# Fitting a nanobody to a strand surface of mixed polarity

A surface built largely from β-strands poses an awkward problem of recognition. Acidic, basic and nonpolar side chains lie close together, so a binder must cover the greasy patches while supplying partners for the polar groups it takes away from water. Such a site, bordered by loops and a bit of helix, was the subject here. It belongs to a Bacteroidales bacterium protein annotated as a nuclear pore complex subunit, and the sequence may represent only one domain.

Target sequence: MSAMIEPLVIQATHDCPDVILNKEMNCLEISGKALPENPKEFFNPIVDWIKEYAKEPNDETIISFKMEYINSASQKKIHDIILICKEIHERNNPVYIDWYYHPDDDGMKEEGETLSDLVKIPFRFFIY

Starting nanobody: EVQLVESGGGLVQPGGSLRLSCAASGRPLIYSDTGWYRQAPGKGRELVAGIKRNDGSTGYADSVKGRFTISRDNAKNTLYLQMNSLRPEDTAVYYCAFPMGPRSLSNVDNLDYWGQGTLVTVSS

Residues are numbered sequentially along each chain, without an antibody numbering scheme. All structures and outcomes below were model predictions, and experiments might tell a different story. The starting nanobody, for which the model found no reliable binding orientation, served as the first lead. Each candidate was made from the current lead and compared with it.

## 1. S32Y

The swap S32Y, in CDR1, ranked higher than the start. With serine there had been no dependable complex to inspect. Tyr32 rested against the target's Ile20 and Glu29 and formed a hydrogen bond with the latter. Tyrosine plausibly suited this spot because its ring can cover an aliphatic side chain while its hydroxyl reaches a neighboring carboxylate. This candidate became the current lead.

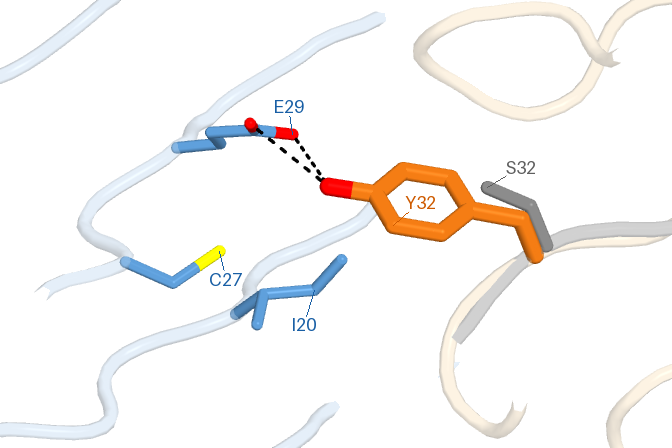
The S32Y swap beside target Ile20, Cys27 and Glu29, with the old side chain in gray, the new one in orange and target residues in blue. Dashes in these pictures mark polar contacts in a single prediction; a bond that most other predictions lack is treated as absent in the text.

## 2. G101Y

For G101Y, in CDR3, the predicted effect was strongly negative. The binder's Gly101 had only grazed the target's Asp18 and Ser31, and with tyrosine the model could no longer place the nanobody reliably. Such light contact need not mean spare room: glycine may have allowed a close approach, or a backbone turn, that a large side chain could not. Gly101 stayed.

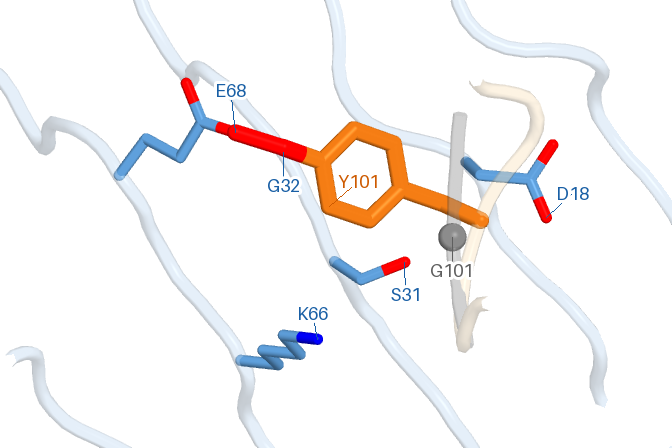
The G101Y swap near target Asp18, Ser31, Gly32, Lys66 and Glu68.

## 3. P102L

Changing the next CDR3 residue with P102L gave a candidate that was inferior by the score. Pro102 had nestled against Ala12 and Gly32 in the target's loops, whereas the leucine version had no well-defined placement. Both side chains are nonpolar, so proline's compact shape and its restraint of the backbone were probably what mattered. The swap was dropped.

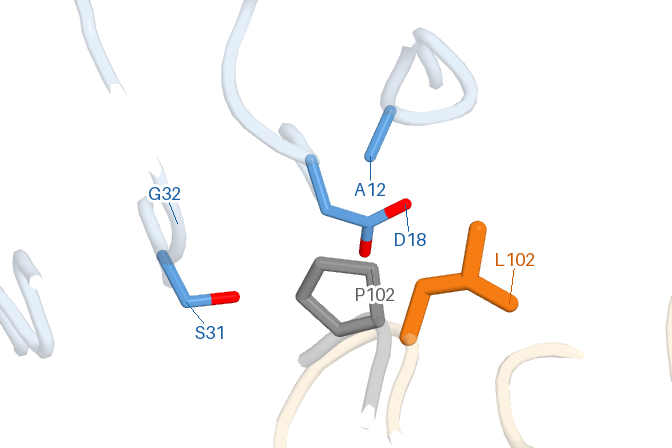
The P102L swap near target Ala12, Asp18, Ser31 and Gly32.

## 4. Y32F

Y32F, in CDR1, was computed to be unfavorable. Tyr32 had lain against the target's Ile20 and Glu29 and hydrogen-bonded to the glutamate; with phenylalanine, the docking became uncertain. Since the two residues differ only by a hydroxyl, the result suggested that this polar link was important and that a ring alone was insufficient. The current lead kept its tyrosine.

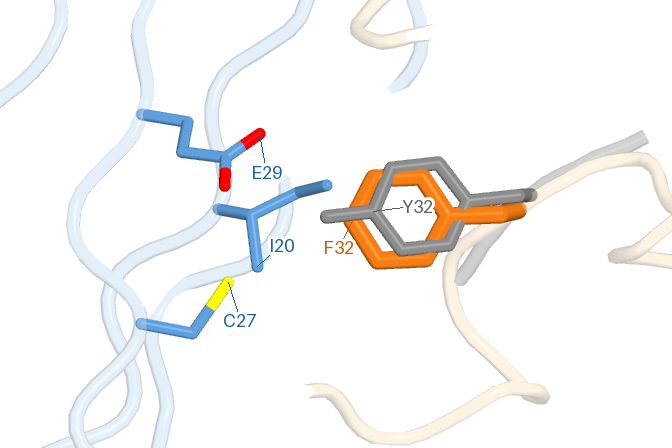
The Y32F swap beside target Ile20, Cys27 and Glu29.

## 5. N54I

With N54I in CDR2, the nanobody was less likely to bind, by the model. Asn54 had leaned on Gln11 in a target loop, and the isoleucine variant yielded no trustworthy arrangement. A branched hydrocarbon was presumably a poorer neighbor for the glutamine's amide than another amide had been. Asparagine was retained.

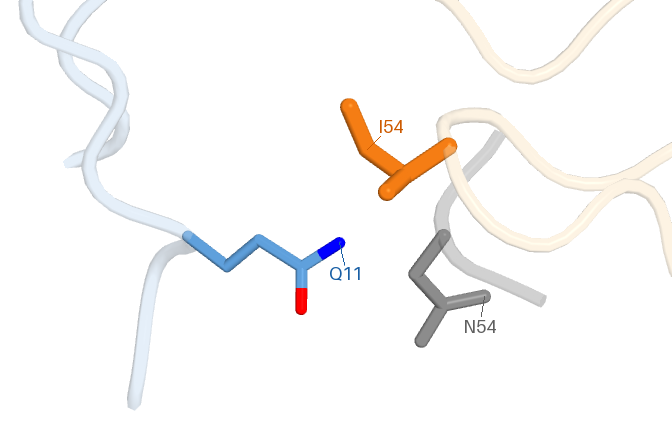
The N54I swap next to target Gln11.

## 6. Y32I

The CDR1 swap Y32I ranked lower than the current lead. In place of tyrosine's packing on the target's Ile20 and Glu29, and its hydrogen bond to Glu29, there was no securely modelled interface. Isoleucine might seem a natural partner for another isoleucine, but it is shorter than tyrosine and has no side-chain donor for a carboxylate, which probably explained the result. It was not adopted.

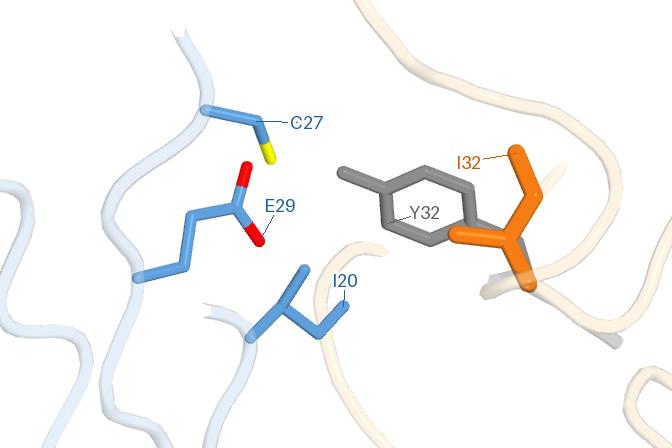
The Y32I swap beside target Ile20, Cys27 and Glu29.

## 7. G101E

G101E, in CDR3, was far inferior by the score. Glycine's glancing contact with the target's Asp18 and Ser31 gave way to a complex the model could not settle. Repulsion from Asp18 may have contributed, but neutral tyrosine had also fared very badly here. The simpler inference was that the position had little tolerance for a side chain, and the current lead was unchanged.

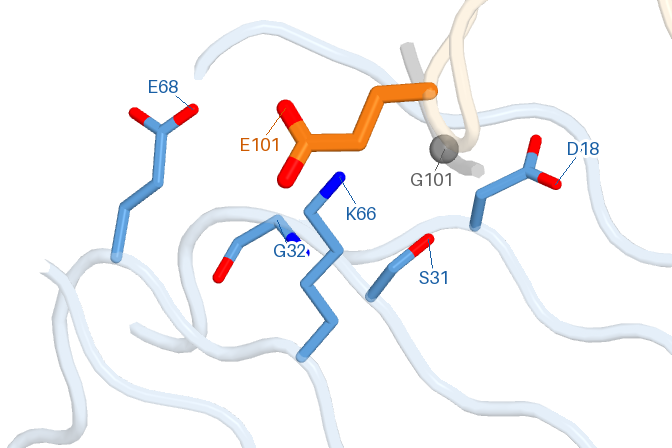
The G101E swap near target Asp18, Ser31, Gly32, Lys66 and Glu68.

## 8. R103W

The predicted effect of R103W, in CDR3, was strongly positive. Arg103 had occupied a conflicted position, forming a salt bridge with the target's Glu68 while sitting near the like charge of Lys66. Trp103 instead spread over the target's Ser31, Gly32, Lys66 and Tyr128. Elsewhere, the binder's Asn110 gained a backbone hydrogen bond with Lys66, and its Tyr113 gained a hydrogen bond to Glu29.

The broad, neutral indole apparently repaid the lost salt bridge by relieving repulsion and covering more surface. A lysine's long hydrocarbon stem can be a good support for an aromatic ring. The candidate took over as the current lead.

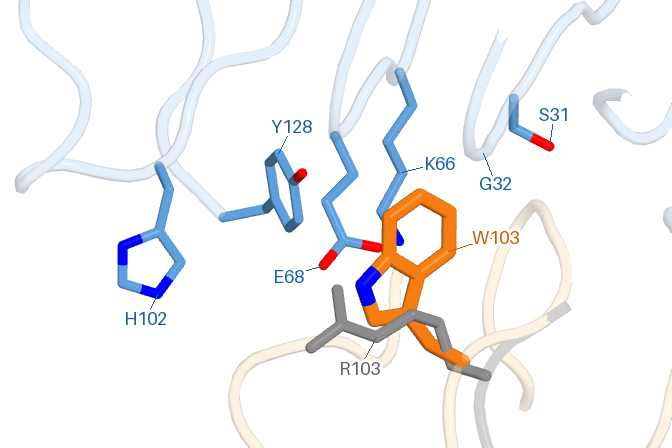
The R103W swap among target Ser31, Gly32, Lys66, Glu68, His102 and Tyr128.

## 9. Y32F and N110S

Combining Y32F in CDR1 with N110S in CDR3 produced a candidate that ranked much lower. Phe32 preserved tyrosine's packing on the target's Ile20 but lost the hydrogen bond to Glu29. Ser110 kept the backbone hydrogen bond that asparagine had made with the target's Lys66. The missing hydroxyl was the likelier cause, since Y32F alone had been unfavorable in an earlier lead, although a contribution from N110S could not be excluded. The pair was discarded.

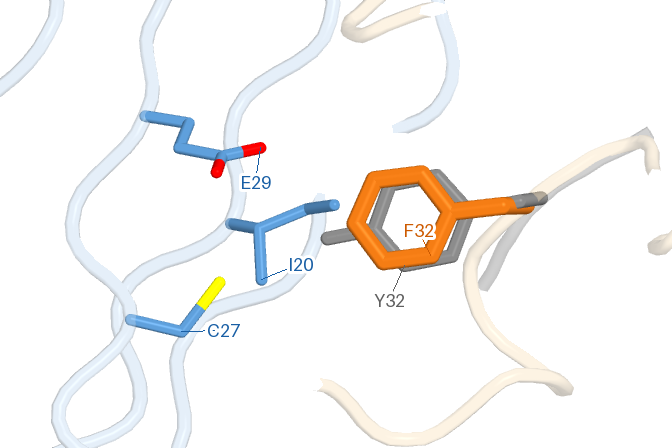
The Y32F swap of this pair beside target Ile20, Cys27 and Glu29.

## 10. D112G

D112G, in CDR3, made the nanobody much less likely to bind, by the model. Asp112 had both packed against the target's Lys66 and formed a salt bridge with it. With glycine, no convincing binding orientation remained. The swap took away a countercharge for a lysine that the binder closely surrounded, and it may also have loosened the loop. Asp112 was kept.

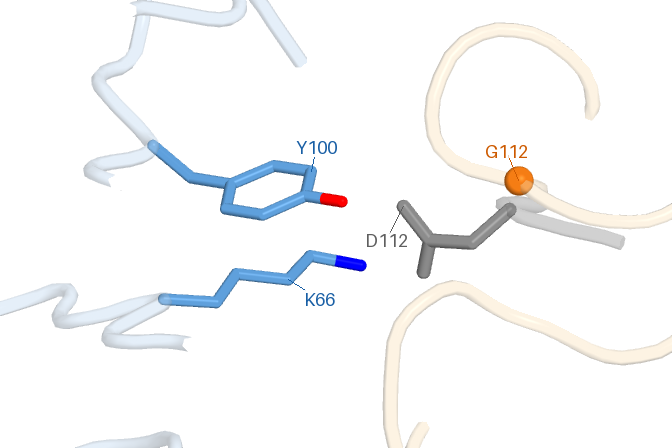
The D112G variant laid onto the earlier design's pose, with target Lys66 and Tyr100.

## 11. M100F

The CDR3 swap M100F was computed to be unfavorable. The binder's Met100 had lain across the target's Glu29, Ser64, Lys66 and Tyr100, with a backbone hydrogen bond to Lys66. Phenylalanine kept all of these and also touched the target's Ser31, but the binder's Tyr113 lost its hydrogen bond to Glu29. The rigid ring may have disturbed its neighbors where flexible methionine could adapt. Methionine remained in the current lead.

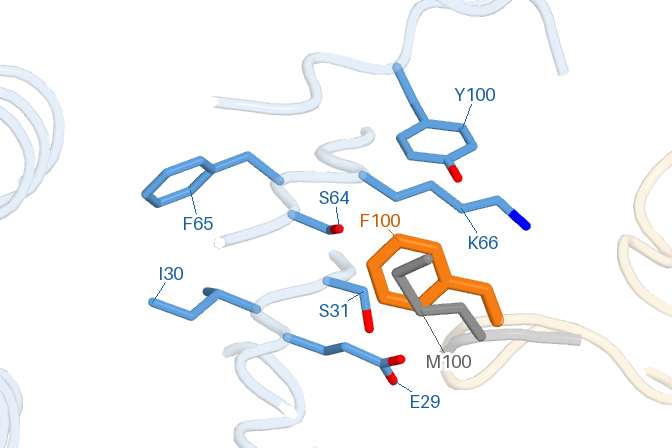
The M100F swap among target Glu29, Ser31, Ser64, Lys66 and Tyr100.

## 12. D109T and N110S

Together, the CDR3 swaps D109T and N110S were superior by the score. Thr109 only brushed the target's Tyr128, as aspartate had, and Ser110 preserved the backbone hydrogen bond with the target's Lys66. These unchanged contacts did not explain the gain, and neither swap was tested alone, so the credit belonged to the pair. Both were carried forward.

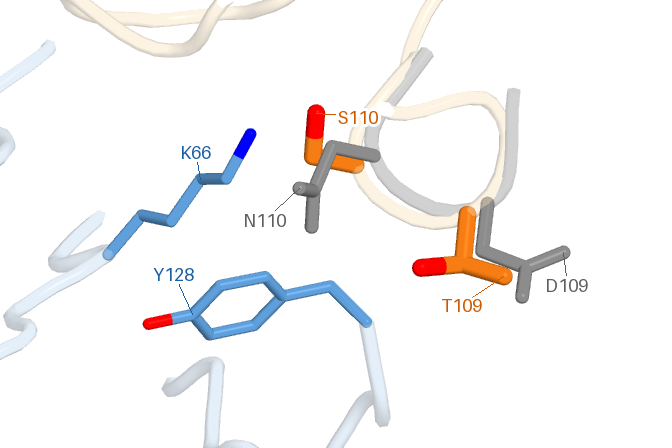
The D109T and N110S swaps near target Lys66 and Tyr128.

## 13. S110E

For S110E, in CDR3, the predicted effect was negative. Glu110 maintained serine's backbone hydrogen bond with the target's Lys66 and added packing against Tyr128, yet formed no salt bridge with the lysine. The contacts offered no clear reason for the decline, though confining a long, flexible side chain may have cost more than the packing returned. Ser110 stayed.

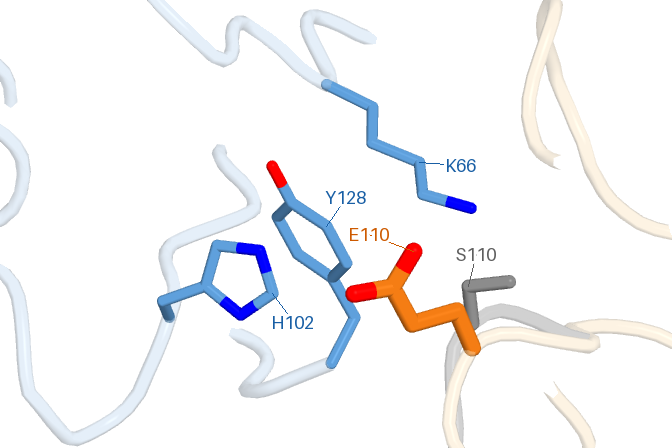
The S110E swap near target Lys66, His102 and Tyr128.

## 14. P28L

P28L, in CDR1, ranked higher. Both proline and leucine rested on Met25, in a helical part of the target, so the contact partner did not change. Leucine may have fitted the pliable, nonpolar methionine more snugly, or removing proline may have let the loop relax; the contacts could not distinguish these ideas. This candidate became the current lead.

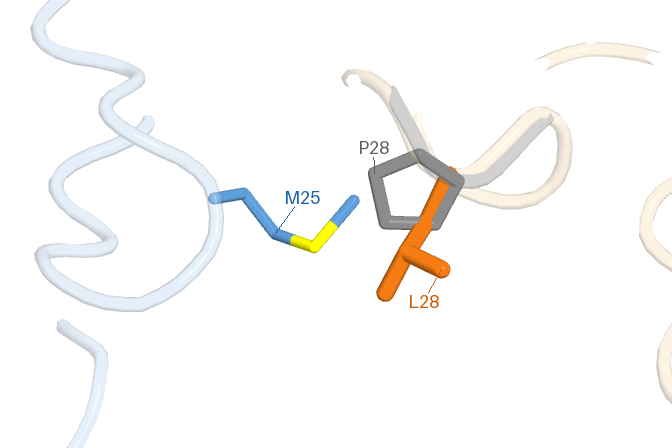
The P28L swap against target Met25.

## 15. S110D

The CDR3 swap S110D left the ranking essentially unchanged. Asp110 made the same backbone hydrogen bond with the target's Lys66 as serine had. Because aspartate was tolerated, negative charge alone was unlikely to explain the earlier result with glutamate, and side-chain length seemed a better explanation. With no advantage to the swap, the current lead retained serine.

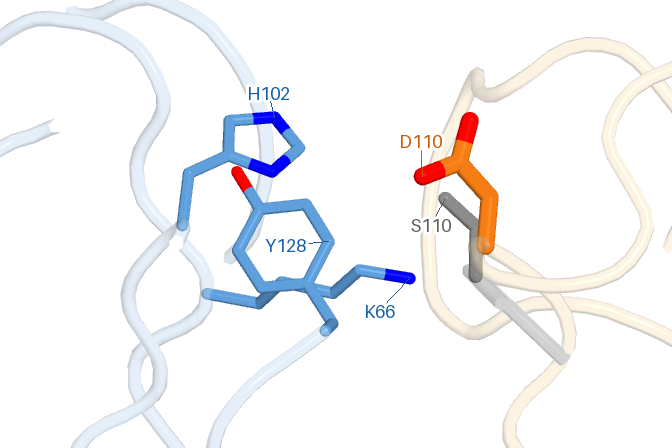
The S110D swap near target Lys66, His102 and Tyr128.

## 16. Y32T

Y32T, in CDR1, was computed to be highly unfavorable. Tyrosine had packed on the target's Ile20 and hydrogen-bonded to Glu29, whereas threonine made no persistent contact with the target. The binder's Arg27 also lost its packing on the target's Cys27, and Gly101 lost a backbone hydrogen bond with Ser31, while Pro102 picked up contacts with Asp18 and Ser31.

Threonine's hydroxyl, like that of the original serine, probably sat too near the backbone to stand in for tyrosine's. The changes in CDR3 suggested that Tyr32 also helped to seat the wider interface. The swap was set aside.

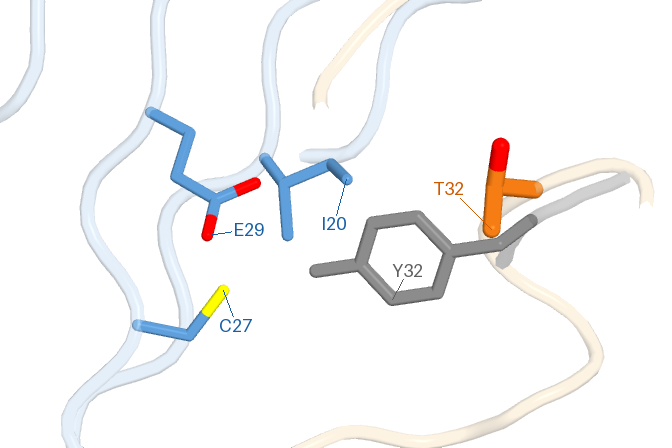
The Y32T swap beside target Ile20, Cys27 and Glu29.

## 17. Y32F and N54G

The candidate carrying Y32F in CDR1 and N54G in CDR2 was far less likely to bind, by the model. In the current lead, Tyr32 packed on the target's Ile20 and hydrogen-bonded to Glu29, while Asn54 hydrogen-bonded to Gln11. The double variant had no dependable placement. Both swaps removed polar groups, and although the result agreed with earlier ones for Y32F, the share due to N54G remained unknown. Neither was kept.

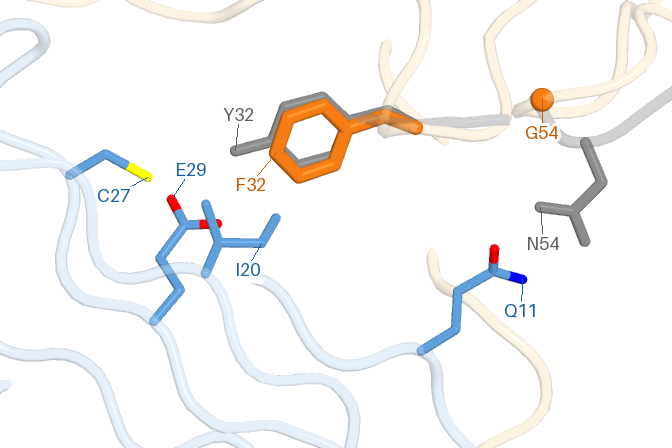
The Y32F and N54G variant laid onto the earlier design's pose, with target Gln11, Ile20, Cys27 and Glu29.

## The resulting design and what the target favors

The best design overall was candidate 14, which carried P28L, S32Y, R103W, D109T and N110S. It ranked far higher than the start, and its interface was predicted with confidence.

Final nanobody: EVQLVESGGGLVQPGGSLRLSCAASGRLLIYYDTGWYRQAPGKGRELVAGIKRNDGSTGYADSVKGRFTISRDNAKNTLYLQMNSLRPEDTAVYYCAFPMGPWSLSNVTSLDYWGQGTLVTVSS

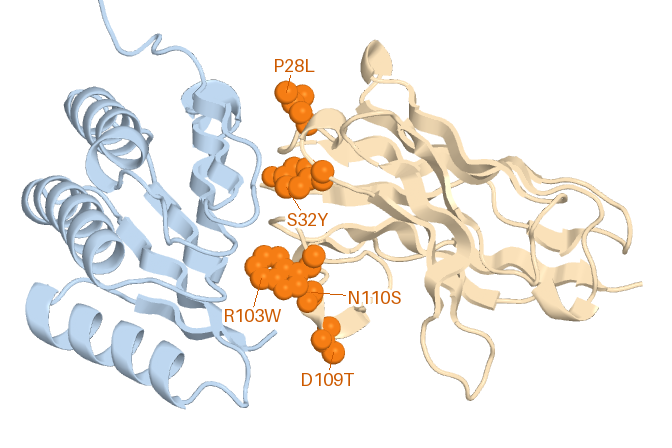
The whole final complex, with the target in pale blue, the binder in pale orange and the side chains that differ from the start as orange spheres.

The predictions favored a binder organized around the target's Glu29 and Lys66. At binder position 32 they preferred tyrosine, with a ring for Ile20 and a far-reaching hydroxyl for Glu29. The binder's Arg27 added a salt bridge to that glutamate, and Tyr113 a hydrogen bond. Around Lys66 they favored a broad, neutral aromatic at binder position 103, an acid at 112, flexible methionine at 100 and a short polar residue at 110. Glycine at 101 and proline at 102 suited the close approach to the target's Ser31, Gly32 and Ala12.

At the margins, the model preferred leucine at binder position 28 against Met25 and asparagine at 54 against Gln11. The binder's Tyr31 packed on Val9 and Ile20 and hydrogen-bonded to Asn22, and its Arg53 paired with Asp18, although neither was varied.

The changes to avoid, by these predictions, were removing the hydroxyl or the reach of Tyr32, enlarging Gly101, replacing Pro102 with leucine, stripping away the side chain of Asp112, and placing arginine at 103 beside the target's Lys66. Extra contact was no guarantee of a gain either, since the binder's Phe100 and Glu110 each touched more of the target and still ranked lower.